# Mutating an antibody Fv against an archaeal YruB-family glutaredoxin-like protein

Target, a YruB-family glutaredoxin-like protein from Archaea: MTKEHKVSLYRTRSCIWCHKTAELFKEKGIKFKEVWVDQDHKAAQEMIKKSGQMGVPVIEIDGQIIVGYDVEAFKKLLKFN

Starting Fv, with heavy chain (HC) and light chain (LC) each numbered sequentially: VH: EVQLVESGGGLVQPGGSLRLSCAASEFTFDDYAMSWVRQAPGKGLEWVSVILPADITNYADSVKGRFTISRDSSKNTLYLQMNSLRAEDTAVYYCARWSLGDDSPYWGQGTLVTVSS VL: DIQMTQPPSPLFASVGDRVTITCRASQSVFQFLAWYQQKPGKAPKLLIYKVPILASGVPSRFSGSGSETEFTLTISSLQPDDFATYYCQQNYGGKYTFGQGTKVEIK

Predicted structure:
């Protein structure tokens, strides 16, 4: 049984909470794609359309959008402690 | 340096309309959120409306249905169309620009709207 | 529909005091909380964004703490330039709601 999830982290280089999210996912062995919205204007607009706001981090887990460093949502959707 | 200059304020009767403008210097509107924030005399700041990239708009409940935010990127100008004005809409109206990540806001100097008989 | 509540104004303090200003959100805004300083006749100035990040050019005596629903702005040693009104603002979910403000006045 695989516990693979499709995870994207929308982030900027200067975002402390994005770094904390990436470090948590690495610590928990969660595979994820980083989307650098400060470098890619189309990706930024995609994030804004999906989340309805401009703040980072935004995390997409299997099509669900989480805004901010929401550890309880990460635990629930990614099934870790 | 980014400059934001509001105009279009003035005295108007209750039930009337005004259109505020915010002229912006030298940046691409498509990449920024632009907002209106107002401050009634002697009172605190109140967010009014925002227009995001991809023209997504949000409004404070107190103005929804009466106010419309829009922008013309070819003129680097933000607008606030205010209809059905009430006495409680009396305030200085600031335009503000927000960058991606909601940091580095720039503020205009404000324009006064007075709604009075 | 998130409401931001700050303590009643004014807050009286003396130069050199440690000043704390609280802000409470009616529901979680996670870390999407900013603090602004405003002086009469001037546009607001950003101090803290996405608590606890200090904005560029802001003196290190300012700090922000908290998360979710309870937040604090701290001025470690009040300076004469710090007598002003302070607003918290949430920007979770694409609305930018302010608290009513807390004015710091000389004791």
């Amino acid at each position: 049984m695989t516990k693979e999830h499709k995870v994207s982290l929308y982030r900027t280089r200067s975002c402390i909470w994005c770094h904390k999210t990436a470090e948590l996912f690495k610590e928990k062995g969660i595979k994820f794609k980083e989307v650098w919205v400060d470098q890619d204007h189309k990706a930024a607009q995609e994030m804004i359309k999906k989340s309805g706001q401009m703040g980072v981090p935004v995390i997409e887990i299997d099509g669900q959008i989480i805004v901010g460093y929401d550890v309880e949502a990460f635990k629930k959707l990614l099934k870790f402690n | 340096e980014v400059q934001l200059v509001e105009s279009g304020g003035g005295l108007v009767q209750p039930g009337g309309s005004l259109r505020l403008s915010c002229a912006a210097s030298e940046f691409t509107f498509d990449d920024y959120a632009m907002s209106w924030v107002r401050q009634a005399p002697g009172k605190g700041l109140e967010w009014v409306s925002v227009i995001l990239p991809a023209d997504i708009t949000n409004y404070a409940d107190s103005v929804k249905g009466r106010f419309t935010i829009s922008r013309d990127s070819s003129k680097n100008t933000l607008y606030l169309q205010m209809n059905s004005l009430r006495a409680e809409d009396t305030a200085v109206y600031y335009c503000a620009r927000w960058s991606l990540g909601d940091d580095s806001p720039y503020w205009g100097q404000g324009t006064l709207v007075t709604v009075s008989s | 529909d998130i409401q931001m509540t700050q303590p009643p104004s004014p807050l009286f303090a003396s130069v050199g005091d440690r000043v704390t200003i609280t802000c409470r959100a009616s529901q979680s805004v996670f870390q999407f909380l900013a603090w602004y300083q405003q002086k009469p006749g001037k546009a607001p100035k950003l101090l803290i964004y996405k608590v606890p990040i200090l904005a560029s050019g802001v003196p290190s005596r300012f700090s922000g703490s908290g998360s979710e629903t309870e937040f604090t702005l701290t001025i470690s040693s009040l300076q004469p330039d710090d007598f002003a009104t302070y607003y918290c603002q949430q920007n979770y979910g694409g609305k930018y709601t302010f608290g009513q403000g807390t004015k710091v006045e000389i004791k």

All structures and effects described here come from computational prediction, not from measurement.

## HC G101Y

HC G101Y is predicted to weaken affinity for the target. In CDR-H3, the glycine forms a backbone-to-backbone hydrogen bond with target M54. The tyrosine instead bonds to the backbone of target V37 and rests against D38. HC L52 picks up target Q53, but HC L100 loses its packing on V37. The bulky ring probably disrupts a close backbone fit that glycine allows. The starting design remains the current lead.

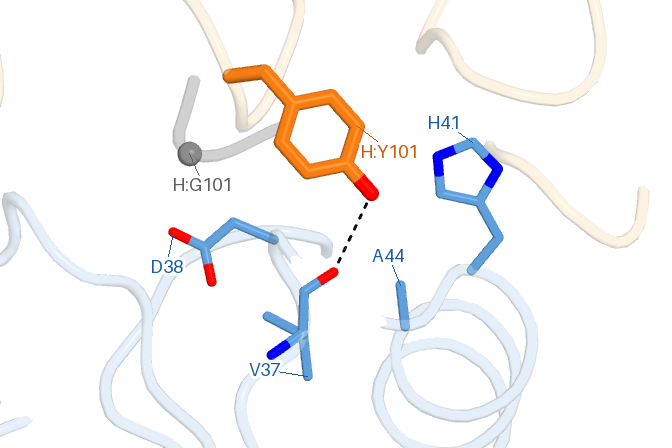
HC G101Y near target V37, D38, H41 and A44, with the old binder overlaid on the new pose, the old side chain gray, the new one orange and target residues blue. The close-ups each come from a single predicted structure, whose polar contacts are dashed; the text goes by what most predictions agree on, which may be fewer bonds.

## LC V51A

LC V51A leaves the modelled complex about as stable as before. The backbone of this CDR-L2 valine hydrogen-bonds to target W17, while the alanine has no lasting contact. Neighboring LC K50 now packs on W17, which may compensate. The mutation is not carried forward.

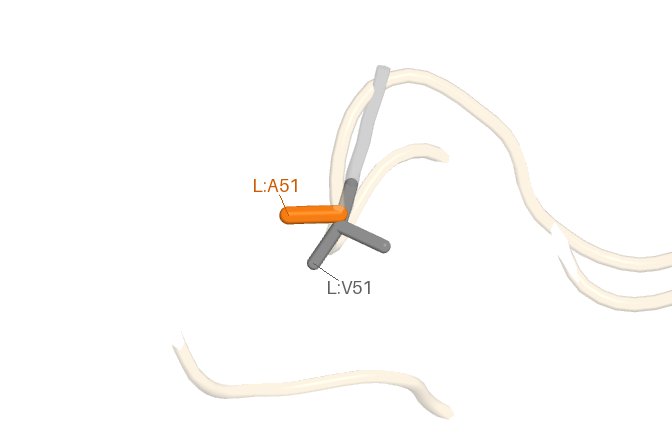
LC V51A, with no target residue near enough to draw.

## HC S99E

The HC S99E design is predicted to bind about as well as the current lead. Serine and glutamate both only graze target M54 from CDR-H3, so the added charge has no evident partner. Serine stays.

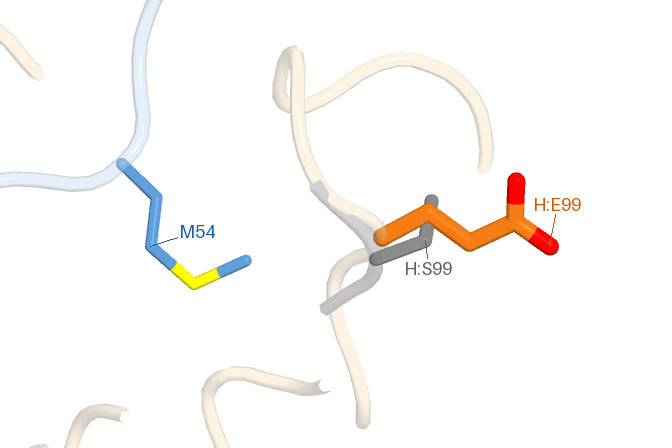
HC S99E beside target M54.

## LC K50V

LC K50V has no net effect on predicted binding. The CDR-L2 lysine hydrogen-bonds to the backbone of target V56 and, through its own backbone, to W17. Valine loses these bonds and merely brushes W17, which suggests that they contribute little overall. The current lead is unchanged.

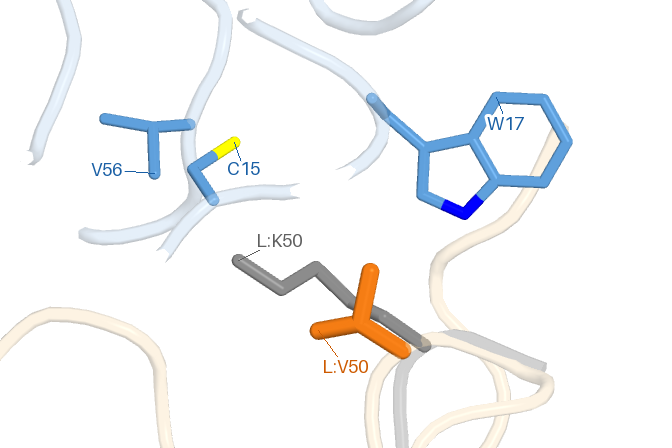
LC K50V with target C15, W17 and V56.

## LC Q31S

LC Q31S leaves predicted affinity essentially as it is. The CDR-L1 glutamine lies against target W17 and hydrogen-bonds to the backbone of Y69. The shorter serine keeps the packing and bonds to W17 instead, apparently an even trade. Glutamine is retained.

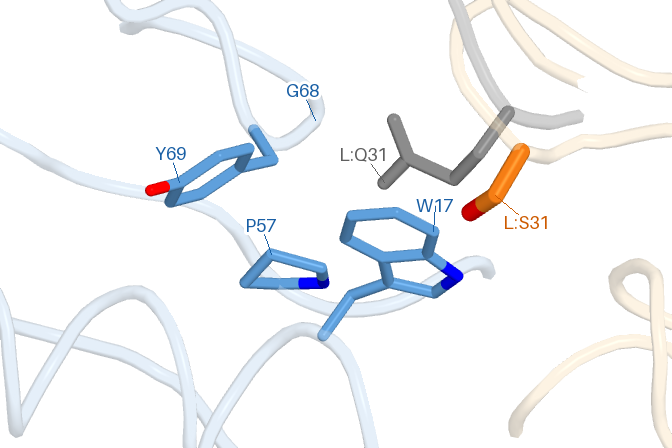
LC Q31S among target W17, P57, G68 and Y69.

## HC I56Y/LC Q31L

HC I56Y/LC Q31L greatly destabilizes the modelled complex. In the current lead, HC I56 in CDR-H2 packs against target I48 and K49, while LC Q31 contacts target W17 and Y69. The new design cannot be placed reliably on the target, so its contacts are unknown. Tyrosine may crowd the target surface, and leucine has no side-chain hydrogen bonding to offer, but neither mutation is tested alone. Both are dropped.

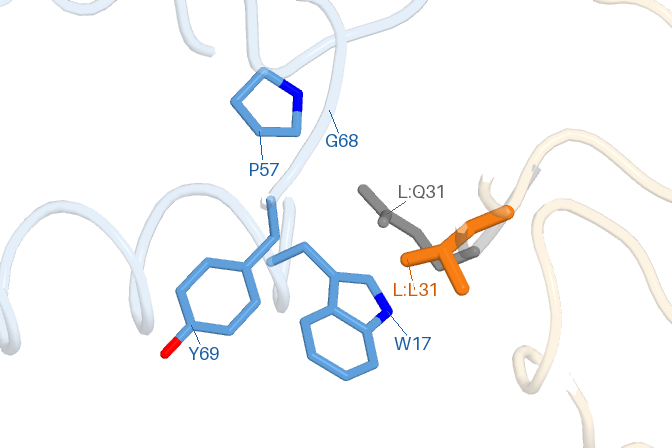
The LC Q31L mutation with target W17, P57, G68 and Y69.

## HC T28N

The HC T28N design is a roughly equivalent binder in the prediction. Neither residue at this CDR-H1 position stays in contact with the target, consistent with a polar exchange outside the interface. It is not adopted.

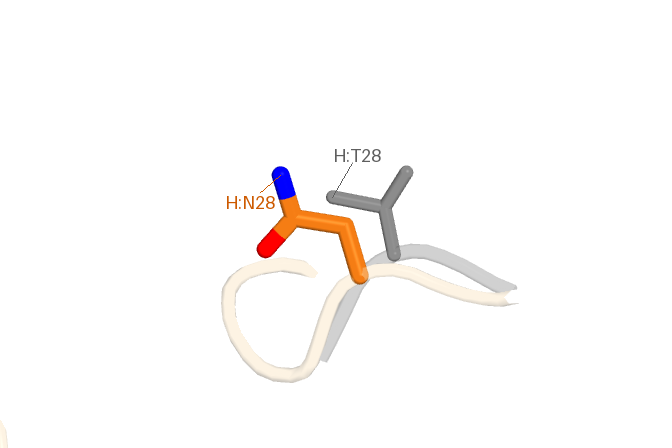
HC T28N, with no target residue within drawing range.

## HC Y32W/HC W98N

HC Y32W/HC W98N impairs predicted binding. Position 32 in CDR-H1 and position 98 in CDR-H3 make only glancing contact with target M54, before and after, so the contacts do not explain the loss. Enlarging one aromatic residue while removing another could disturb the packing that supports the loops. The effects cannot be separated, and neither mutation is kept.

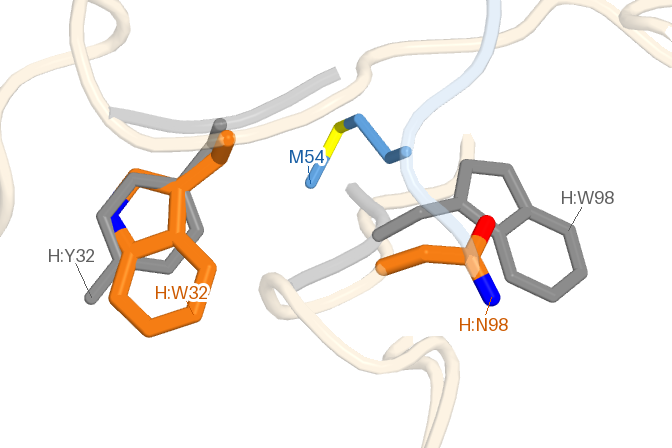
HC Y32W/HC W98N around target M54.

## LC P52I

LC P52I improves predicted affinity. The CDR-L2 proline packs on target W17, and the isoleucine actually touches it more lightly. The added contacts are nearby: LC K50 packs on W17, and LC Q31 on target Y69. Releasing the backbone from the proline ring may let the light-chain loops settle better, although K50 gains the same packing with LC V51A to no benefit. This design becomes the current lead.

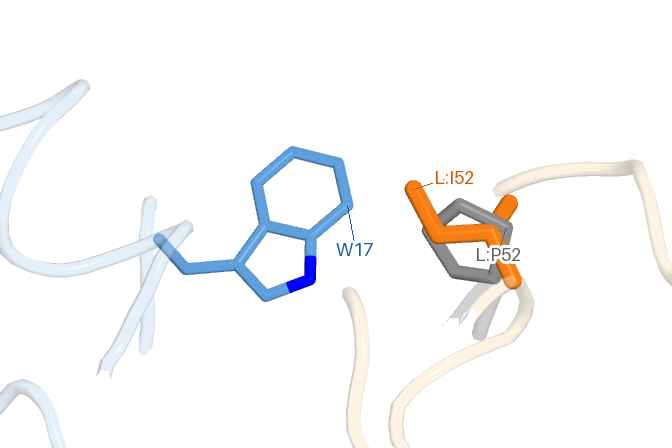
LC P52I next to target W17.

## HC D31M/LC Q31Y

HC D31M/LC Q31Y is predicted to destabilize the complex. In the current lead, HC D31 of CDR-H1 only skims target H41 and M54, whereas methionine packs on H41. LC Y31 preserves the packing on target W17 and Y69 but lacks glutamine's hydrogen bond to the Y69 backbone. The backbone bond from LC K50 to W17 also disappears.

Each of these bonds has been lost before without a penalty, so neither is a sufficient explanation. Added bulk at either mutated position could be responsible. The current lead stands.

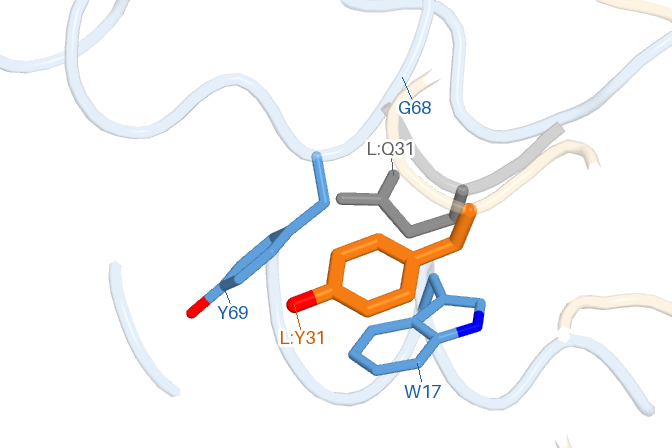
The LC Q31Y mutation with target W17, G68 and Y69.

## HC Y32F

Set against the current lead, the HC Y32F design is expected to bind similarly. Both rings sit at the fringe of target M54, and the tyrosine hydroxyl appears dispensable. LC K50 loses its bond to the target V56 backbone, again without evident cost. Tyrosine stays.

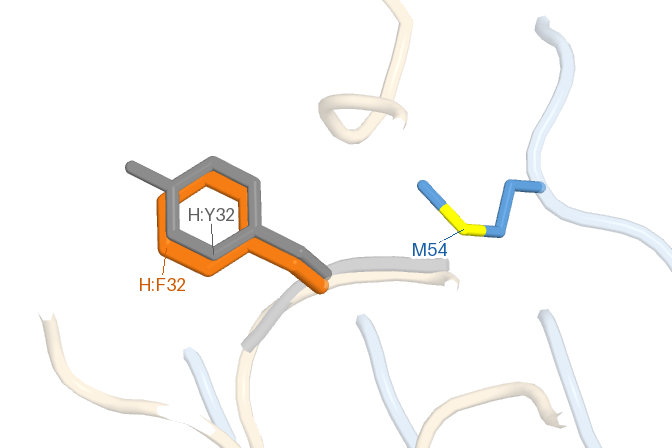
HC Y32F beside target M54.

## LC N91T

LC N91T makes little difference to computed binding. Asparagine and threonine at this CDR-L3 position both have only marginal contact with target Q53. HC A54 stops packing on target K49, suggesting that this contact is also expendable. The mutation is not retained.

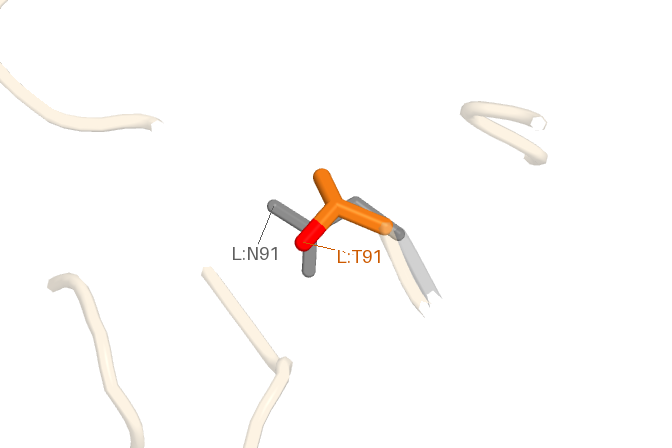
LC N91T, with no target residue close enough to show.

## LC Y92L

LC Y92L sharply weakens predicted affinity. The CDR-L3 tyrosine packs against V67 on a target strand, which leucine scarcely reaches. LC Q31 also loses its packing on target Y69. Hydrophobicity alone is evidently insufficient here: the long, flat ring probably both covers V67 and helps position CDR-L1. The current lead keeps Y92.

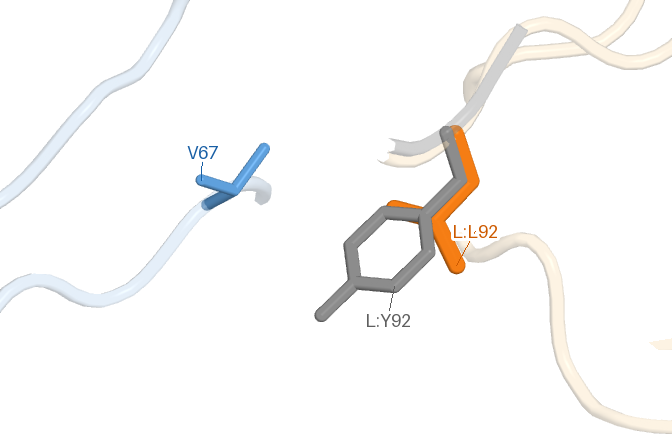
LC Y92L facing target V67.

## HC S99G/LC F30W

HC S99G/LC F30W destabilizes the modelled complex. HC position 99 remains at the edge of target M54, and the CDR-L1 tryptophan lies against target D70 as the phenylalanine does. CDR-H3 contacts shift, with HC D102 gaining a hydrogen bond to target S14 and HC G101 losing its backbone bond to M54.

That same bond is lost with HC G101Y, which also fares worse. An extra glycine may loosen the loop, though the larger LC ring could equally contribute. Neither mutation is carried forward.

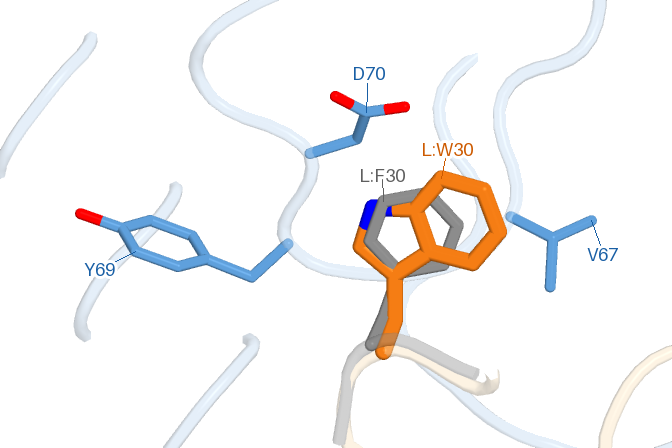
The LC F30W mutation with target V67, Y69 and D70.

## HC D31E/LC Y92Q

The HC D31E/LC Y92Q design is predicted to be a much weaker binder than the current lead. The longer glutamate packs on target H41, which aspartate only brushes, while LC Q92 loses nearly all of the tyrosine's contact with target V67. The resemblance to LC Y92L points toward the missing ring, although HC D31E is not tested alone. Both mutations are discarded.

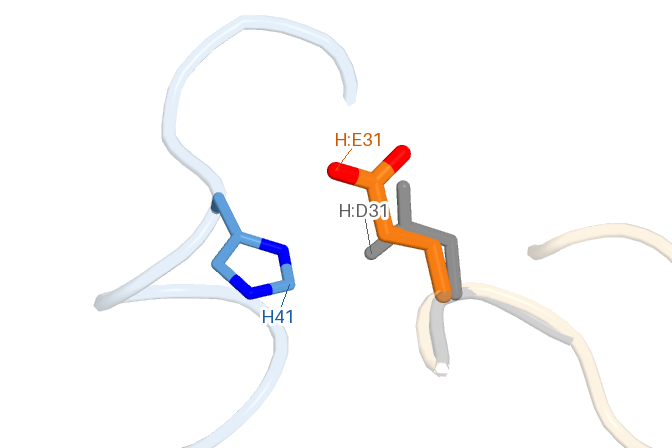
The HC D31E mutation beside target H41.

## HC N58R/LC F30K

HC N58R/LC F30K enhances predicted binding. In CDR-H2, asparagine hardly reaches target G52, whereas the longer arginine hydrogen-bonds to its backbone. In CDR-L1, lysine keeps the phenylalanine's packing on target D70, adds a salt bridge to it and hydrogen-bonds to the V67 backbone.

Long, basic side chains suit an acidic residue and accessible backbone carbonyls, so either mutation or both could supply the gain. The pair joins LC P52I in the current lead.

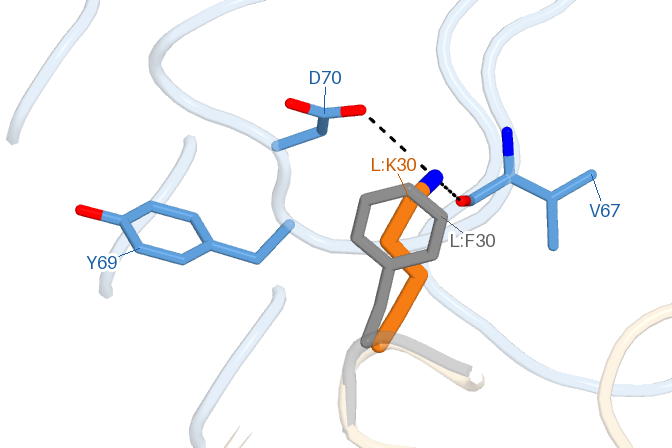
The LC F30K mutation with target V67, Y69 and D70.

## HC D103N

HC D103N improves predicted affinity. The CDR-H3 aspartate has no persistent target contact, and asparagine only lightly touches target M54 and G55. More notably, HC G101 adds a backbone-to-backbone hydrogen bond with target V56. Removing a negative charge while keeping nearly the same shape may let CDR-H3 lie closer to this uncharged stretch of target loop. The mutation is carried into the current lead.

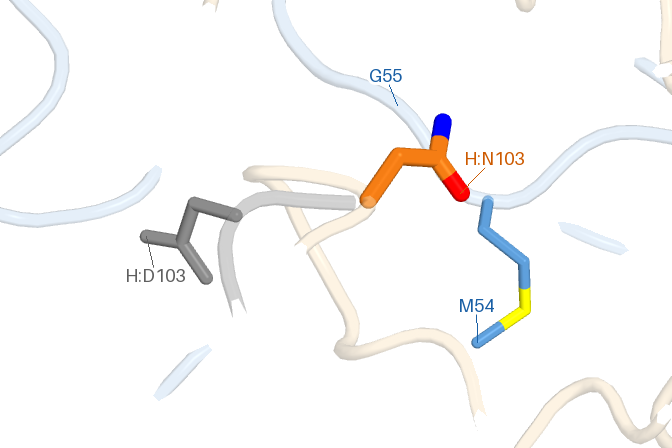
HC D103N near target M54 and G55, with the old binder overlaid on the new pose.

## The resulting design

The best design combines HC N58R/HC D103N/LC F30K/LC P52I. It is predicted to bind far better than the starting Fv, and its interface is modelled with confidence.

Final Fv: VH: EVQLVESGGGLVQPGGSLRLSCAASEFTFDDYAMSWVRQAPGKGLEWVSVILPADITRYADSVKGRFTISRDSSKNTLYLQMNSLRAEDTAVYYCARWSLGDNSPYWGQGTLVTVSS VL: DIQMTQPPSPLFASVGDRVTITCRASQSVKQFLAWYQQKPGKAPKLLIYKVIILASGVPSRFSGSGSETEFTLTISSLQPDDFATYYCQQNYGGKYTFGQGTKVEIK

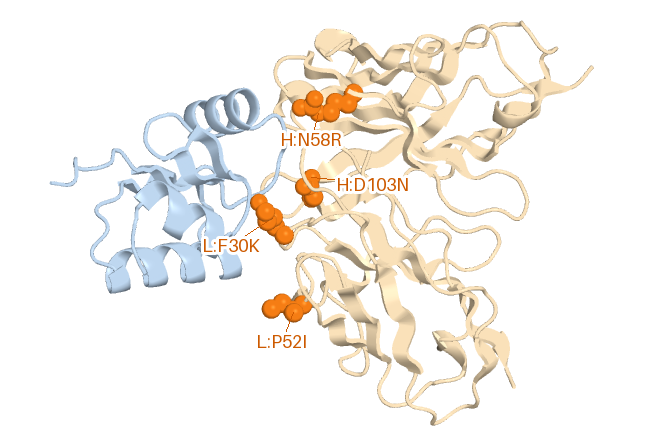
The whole final complex, with the target pale blue, the binder pale orange and the side chains that differ from the start as orange spheres.

## What this target wants from a binder

On the heavy-chain side, the predictions favor nonpolar packing around target M54 combined with backbone pairing along its loop. HC A33, L52, P53 and L100 surround M54, with P53 also meeting target I48 and L100 meeting V37 and A44. Glycine is favored at HC 101, where it bonds to target M54 and V56, and a neutral amide is preferred to an acid at HC 103. At the edges, HC R58 reaches the target G52 backbone and HC D31 hydrogen-bonds to H41.

On the light-chain side, the clearest predicted requirement is an aromatic residue at LC 92 against target V67, which LC F32 also contacts. LC Q31, K50 and I52 gather around target W17, and LC I53 covers I16. A polar residue, glutamine or serine, suits LC 31, and isoleucine is favored over proline at LC 52. Lysine at LC 30 complements target D70, although its predicted benefit is seen only together with HC R58.

The predictions argue most directly against replacing the LC Y92 ring or putting a bulky residue at HC 101. Paired mutations give less certain warnings about large hydrophobic residues at either chain's position 31, tyrosine at HC 56, tryptophan at HC 32 or LC 30, losing HC W98, and glycine at HC 99. Single mutations tried at HC 28, 32 and 99 and at LC 50, 51 and 91 are tolerated but bring no predicted gain.